# Side-chain edits in a minibinder against a BrnT family toxin

The site on this bacterial BrnT family toxin poses a mixed chemical problem. A binder must satisfy the backbone hydrogen bonds of an exposed strand, cover aromatic and methionine side chains, and accommodate the charges among them. Here a 90-residue minibinder is edited stepwise, and each variant is compared with the parent, the best design up to that point. All structures and effects come from structure prediction, with no experimental measurement of binding.

Target sequence: MELIEFEWDDHKASMNRQKHGISFAEAVTIWKDDSALEIADPDHSDDEDRWIRLGMTDQFKTLVVVFVEKSPGIRVRVISARKATSKENEQYFARRL

Starting binder: DDDDDDGDGDAADLANNPNRKVAKIDVGANTFITLSEFEKIVKKQEDPMMLAFLKIILKRAKKLGIKSLSIKELKKMPIEYVQEVRRANQ

Folding the sequences together gives this model.
Amino acid sequence: MELIEFEWDDHKASMNRQKHGISFAEAVTIWKDDSALEIADPDHSDDEDRWIRLGMTDQFKTLVVVFVEKSPGIRVRVISARKATSKENEQYFARRL
Amino acid sequence: DDDDDDGDGDAADLANNPNRKVAKIDVGANTFITLSEFEKIVKKQEDPMMLAFLKIILKRAKKLGIKSLSIKELKKMPIEYVQEVRRANQ
Repeated sequence: MELIEFEWDDHKASMNRQKHGISFAEAVTIWKDDSALEIADPDHSDDEDRWIRLGMTDQFKTLVVVFVEKSPGIRVRVISARKATSKENEQYFARRL
Repeated sequence: DDDDDDGDGDAADLANNPNRKVAKIDVGANTFITLSEFEKIVKKQEDPMMLAFLKIILKRAKKLGIKSLSIKELKKMPIEYVQEVRRANQ
């Protein structure tokens, strides 16, 4: 059992769903994707452990999820989630960023 | 692309925030879905490549009488398929 606790501001989750059509509840299922890719977020990495995860949800959508590790491998804060672009999908299936 | 409205406040501490939501996910768990649940997911699929692939799987599952499918295994199949097609076209 590999439990990770995901947290978010529900008001921001609602705004994200309005803007992108993606719920954070679905978005966090990309952590169950063994093929997901991660990189540090270069625009915000200087004051937080902010990361980008490219992965497939349990609904078989490829998403880009921005997150912060509050406790590595234990607790994650979800910042935003959106569908991958065509280019990002190509990177996901090619297994390179 | 200005799709994140509150970028500067996104990392704010949620400990005392009344809007804080929590989800605990077993990331190693293998979840199974029924064929009926899978068919609903296929009907909602918007990406044409994923839709085409999932339809192939759905058709095969119906033909073979498969009643439930592993989500974790299904997630791997599109990657393997695309990589195989790329090798065949070289």

In the starting model, binder strand 1 pairs with the target's N-terminal strand, while binder helices 2, 3 and 4 gather around target F60.

## 1. D5G

Binder D5 lies in the acidic N-terminal loop and has no stable contact with the target. Replacing it with glycine leaves predicted affinity essentially unchanged. G5 only grazes target K12, suggesting that the lost carboxylate contributes little.

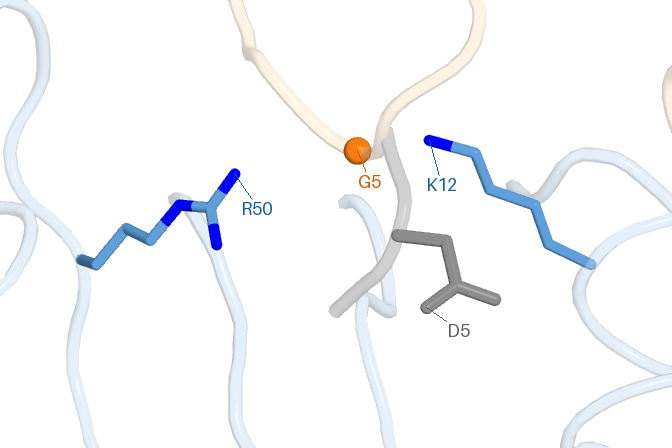
D5G near target K12 and R50, with the old binder overlaid on the new pose, the old side chain in gray, the new in orange and target residues in blue. The close-ups each come from a single predicted structure, whose polar contacts are dashed; the description keeps to bonds found in a majority of the models.

## 2. L14N

The binder's loop residue L14 rests against target E7, W8, D9 and R77. With asparagine here, predicted affinity stays about level. N14 contacts only E7, but hydrogen-bonds to it, which may offset the lost packing.

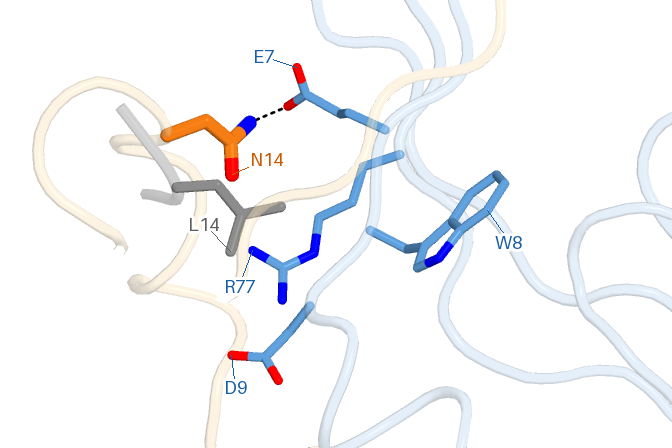
L14N beside target E7, W8, D9 and R77.

## 3. G9A

G9, in binder helix 1, makes a backbone hydrogen bond to target K12. Alanine has no appreciable effect on predicted affinity. A9 retains only a glancing contact with K12, so that bond appears dispensable.

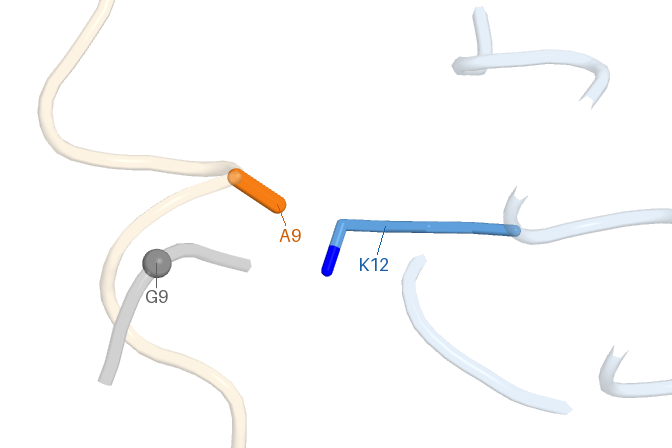
G9A beside target K12.

## 4. L54P

L54, in binder helix 3, lies against the ring of target F60. Predicted affinity decreases with proline, and the parent is kept. P54 has no lasting target contact, binder M50 parts from target M56 and F93, and binder E46 loses its salt bridge to target K83. Removing leucine's bulk probably loosens this hydrophobic cluster, and proline may also distort the helix.

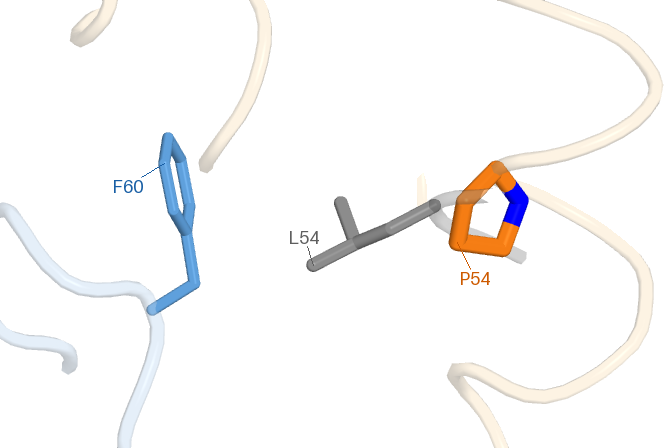
L54P beside target F60.

## 5. L54A

This edit shortens the same binder leucine, which covers target F60, to alanine. Again, predicted affinity decreases. A54 still touches F60, but binder M50 leaves target M56, and new helix 3 contacts with target N89 and E90 suggest a shifted position. Because alanine suits helices, the likeliest cause common to both variants is the loss of a large nonpolar side chain.

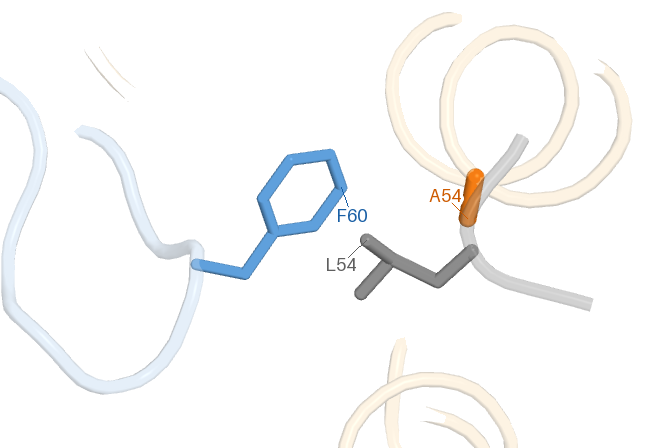
L54A beside target F60.

## 6. K72R

K72, in binder helix 4, forms a salt bridge with target D34 and a hydrogen bond to the backbone of target K32. Arginine increases predicted affinity, and this variant becomes the parent. R72 keeps the salt bridge, and binder K76 now also pairs with D34. The broad guanidinium group may hold the helix in a position that lets both basic side chains reach this acidic loop.

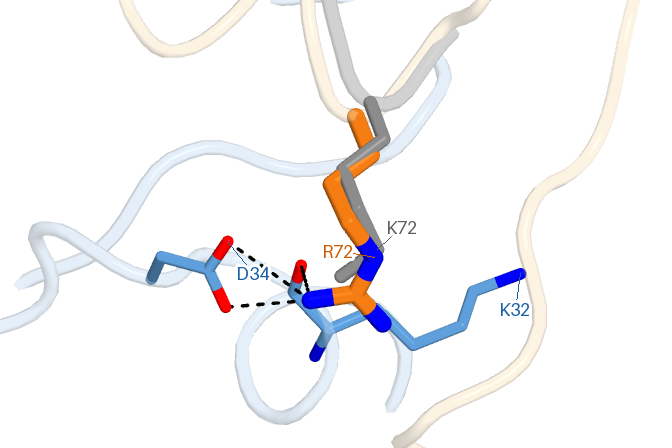
K72R beside target K32 and D34.

## 7. I41T

Binder I41 projects from helix 2 onto target Q59 and F60. The threonine variant shows a decrease in predicted affinity and is set aside. T41 reaches F60 but not Q59, binder M50 loses F60, and binder Q45 no longer bonds to the Q59 backbone. A smaller, more polar side chain presumably covers this patch less well, despite new contacts near the target's C-terminus.

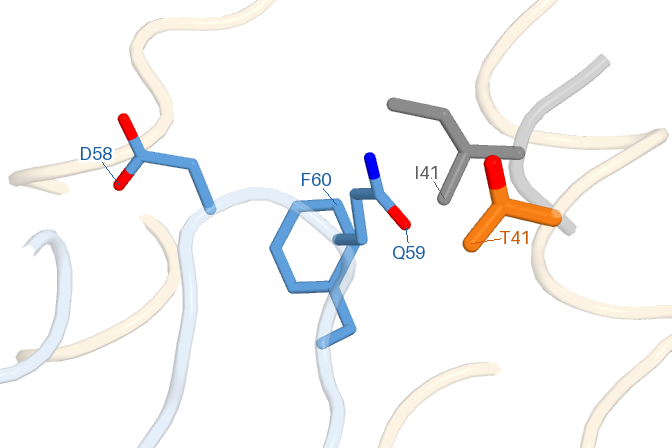
I41T beside target D58, Q59 and F60.

## 8. A23L

In binder strand 1, A23 pairs with the backbone of target F6 and touches target W8. Predicted affinity is much the same with leucine. L23 preserves both interactions and also reaches target A25. There seems to be room for more bulk, but little reward for it.

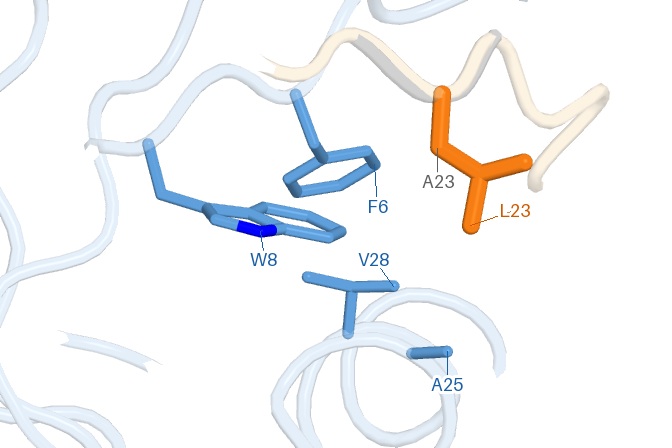
A23L among target F6, W8, A25 and V28.

## 9. A15E

A15 sits in a binder loop without a consistent target partner. Glutamate leaves predicted affinity roughly where it was. E15 does form a salt bridge with target R75, but an exposed ion pair may barely repay the cost of displacing water from its charges.

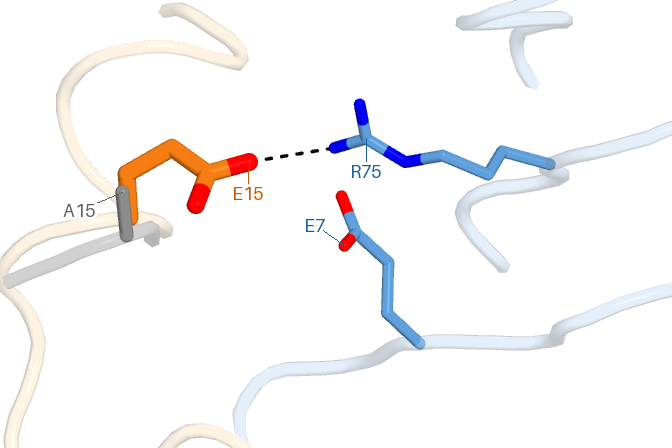
A15E near target E7 and R75.

## 10. I33P

I33 belongs to binder strand 2 and has no persistent contact with the target. With proline, predicted affinity decreases sharply, and the edit is discarded. P33 just brushes target F60, while binder K76 loses target D34 and binder I79 loses target R95. These changes hardly explain so large an effect. Proline lacks an amide hydrogen and fits strands poorly, so it may disturb the fold that positions the binding surfaces.

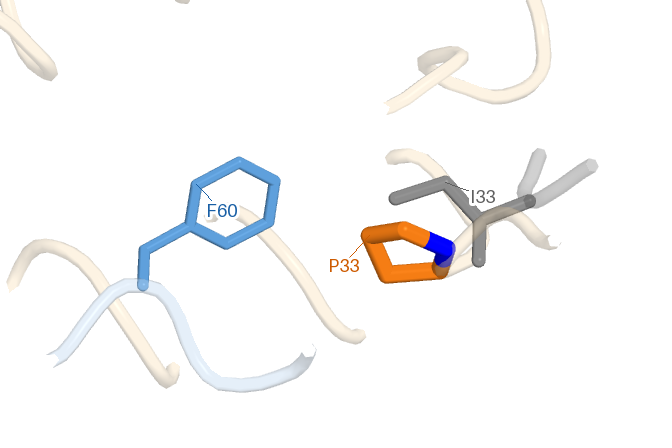
I33P near target F60.

## 11. P78A

Binder P78, in helix 4, touches target F93 in the starting design but has no steady partner in the current parent. Alanine brings a large increase in predicted affinity, and the variant, which also carries K72R, becomes the parent.

A78 settles against target M56, while binder K75 and I79 gain contact with target F60 and Y92, respectively. Some contacts disappear, including that between binder F38 and target F60. Restoring a backbone amide hydrogen probably makes the helix more regular and seats it better on the hydrophobic surface.

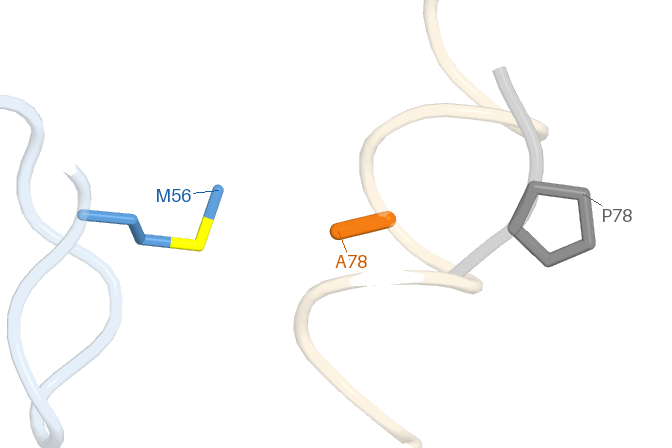
P78A beside target M56, with the old binder overlaid on the new pose.

## 12. N19H

The binder's loop residue N19 shares a main-chain hydrogen bond with target D10. Histidine makes little difference to predicted affinity. H19 keeps that bond and adds packing and a hydrogen bond with target H11. The backbone interaction, available to either residue, may be what matters here.

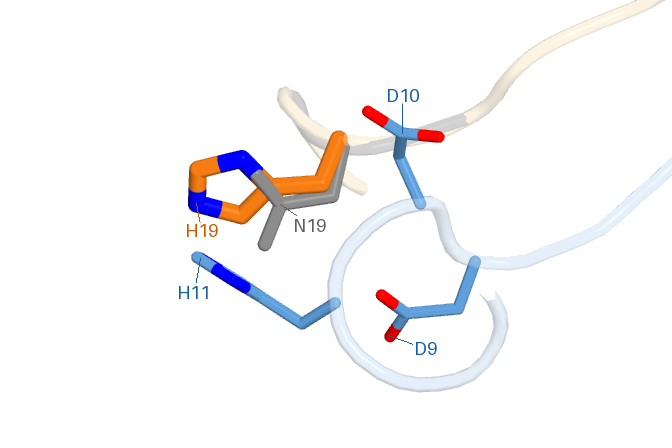
N19H beside target D9, D10 and H11.

## 13. E46S

E46, in the loop between binder helices 2 and 3, forms a salt bridge with target K83. Predicted affinity holds steady with serine. S46 scarcely reaches K83, which suggests that this ion pair adds little and that its loss is not the main cost of L54P.

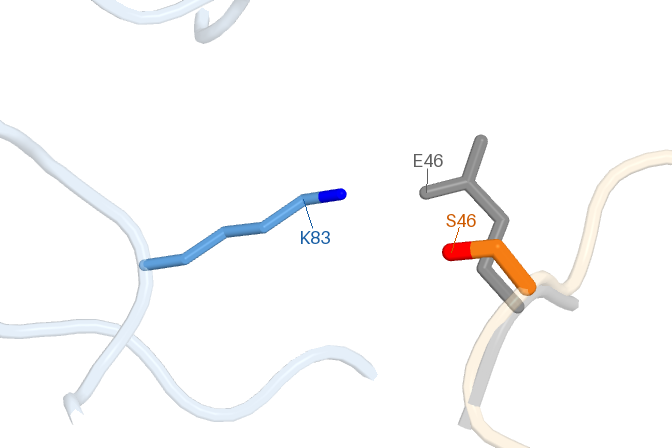
E46S beside target K83.

## 14. K21R

K21, in binder strand 1, pairs with the backbone of target W8 and lies against W8 and D10. The arginine variant matches the parent closely in predicted affinity. R21 retains these contacts and adds a salt bridge to target D10. Comparison with K72R suggests that the value of arginine depends on its surroundings.

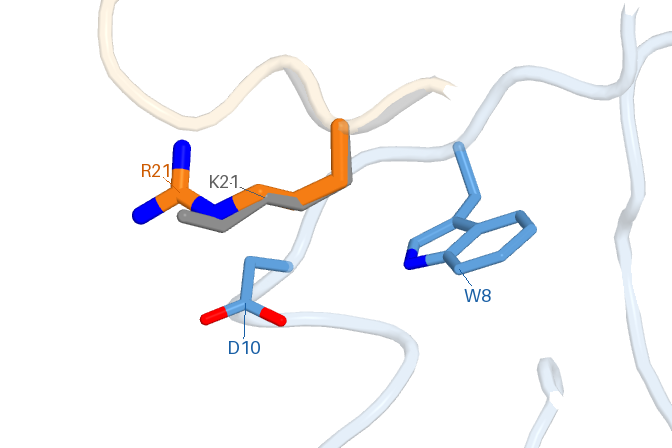
K21R beside target W8 and D10.

## 15. A11W

Binder A11, in helix 1, makes backbone hydrogen bonds to target K70 and R77. No clear change in predicted affinity follows from tryptophan. W11 keeps only the bond to R77, and its ring finds no stable packing partner, so the added surface apparently goes unused.

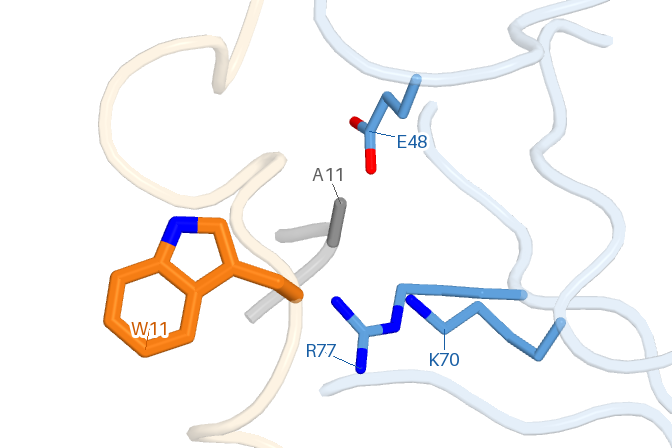
A11W near target E48, K70 and R77.

## 16. A12I

The neighbouring binder residue, A12, lies in a loop and bonds to target R77 through its backbone. Predicted affinity barely moves with isoleucine. I12 has no sustained target contact, and binder D10 loses its bonds to target K12 and R77. This polar network thus appears to contribute little.

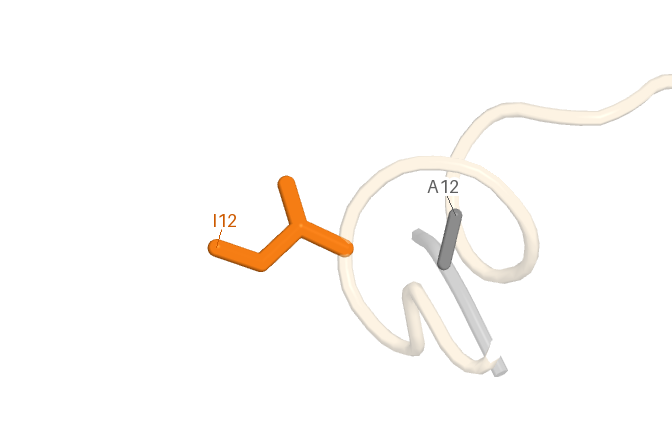
A12I, with the old binder overlaid on the new pose and no target residue close enough to draw.

## 17. L14F

In the current parent, binder L14 touches target E7, W8 and R77. Phenylalanine gives a similar predicted affinity. F14 extends the contact to target D9, while binder D10 loses its bonds to target K12 and R77. Taken with L14N, this suggests a position with little preference for size or polarity.

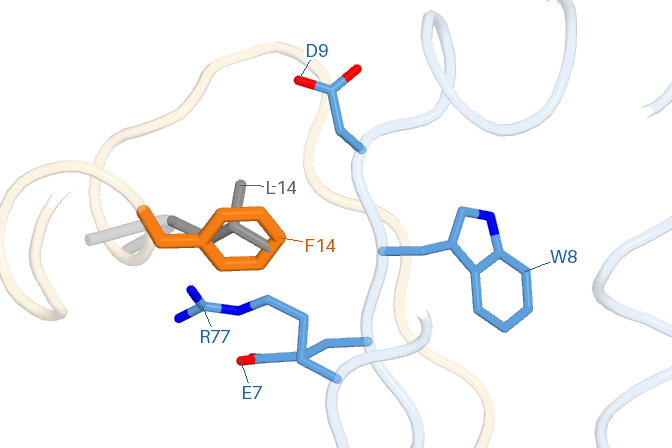
L14F beside target E7, W8, D9 and R77.

## 18. D6Y

D6, in the binder's N-terminal loop, only skims target K12 and R50. With tyrosine, predicted affinity is effectively unaltered. Y6 makes a backbone hydrogen bond to target K12 and nestles among target K12, M15, N16, I79 and S80. The cost of ordering a flexible tail may cancel the benefit of this packing.

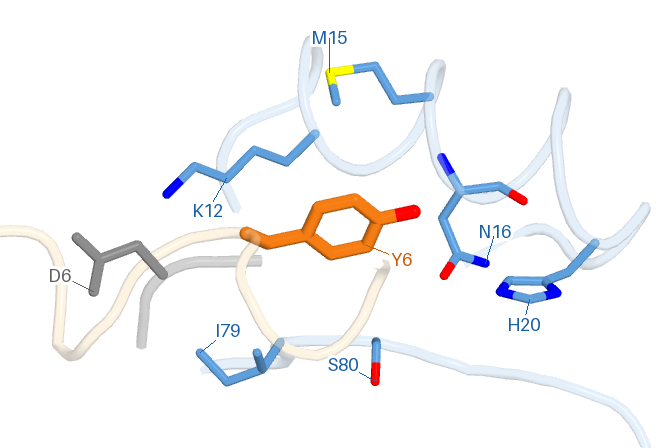
D6Y among target K12, M15, N16, H20, I79 and S80, with the old binder overlaid on the new pose.

## What the predictions favor against this target

The best design is the starting binder with K72R+P78A. Its predicted affinity is far higher than at the start, and its interface is modelled with confidence.

Final binder: DDDDDDGDGDAADLANNPNRKVAKIDVGANTFITLSEFEKIVKKQEDPMMLAFLKIILKRAKKLGIKSLSIRELKKMAIEYVQEVRRANQ

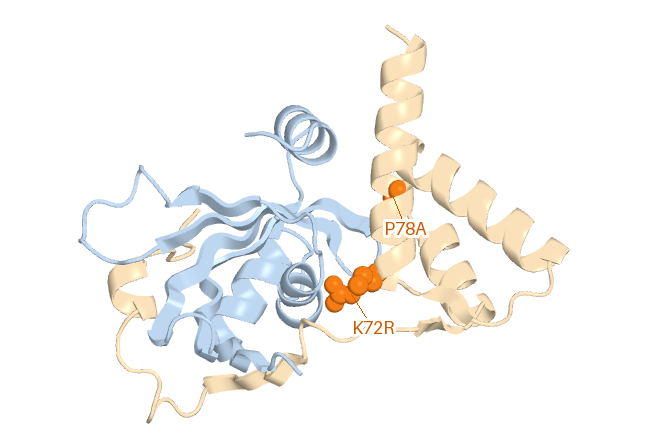
The whole final complex, with the target in pale blue, the binder in pale orange and the side chains changed from the start as orange spheres.

The predictions favor close hydrophobic coverage of target M56, F60, Y92 and F93. Binder positions 41 and 54 call for substantial nonpolar side chains, with isoleucine and leucine preferred to the smaller replacements tried. At binder position 78, small, helix-forming alanine fits against target M56. Binder M50, L74 and I79 share this surface, although they are not tested individually. Along its acidic border, the models favor arginine at binder position 72, joined by K76 at target D34, while binder K75 pairs with target D58.

The other main part of the interface is the backbone pairing of binder residues 19 to 27 with target E2 to D10. It survives each edit tried within it, and extra side-chain contacts there bring no clear predicted gain. Nor do added bulk or new salt bridges in the binder's N-terminal segment. The features to avoid are proline at binder positions 33, 54 and 78, and smaller or more polar replacements for the isoleucine and leucine that cover target F60.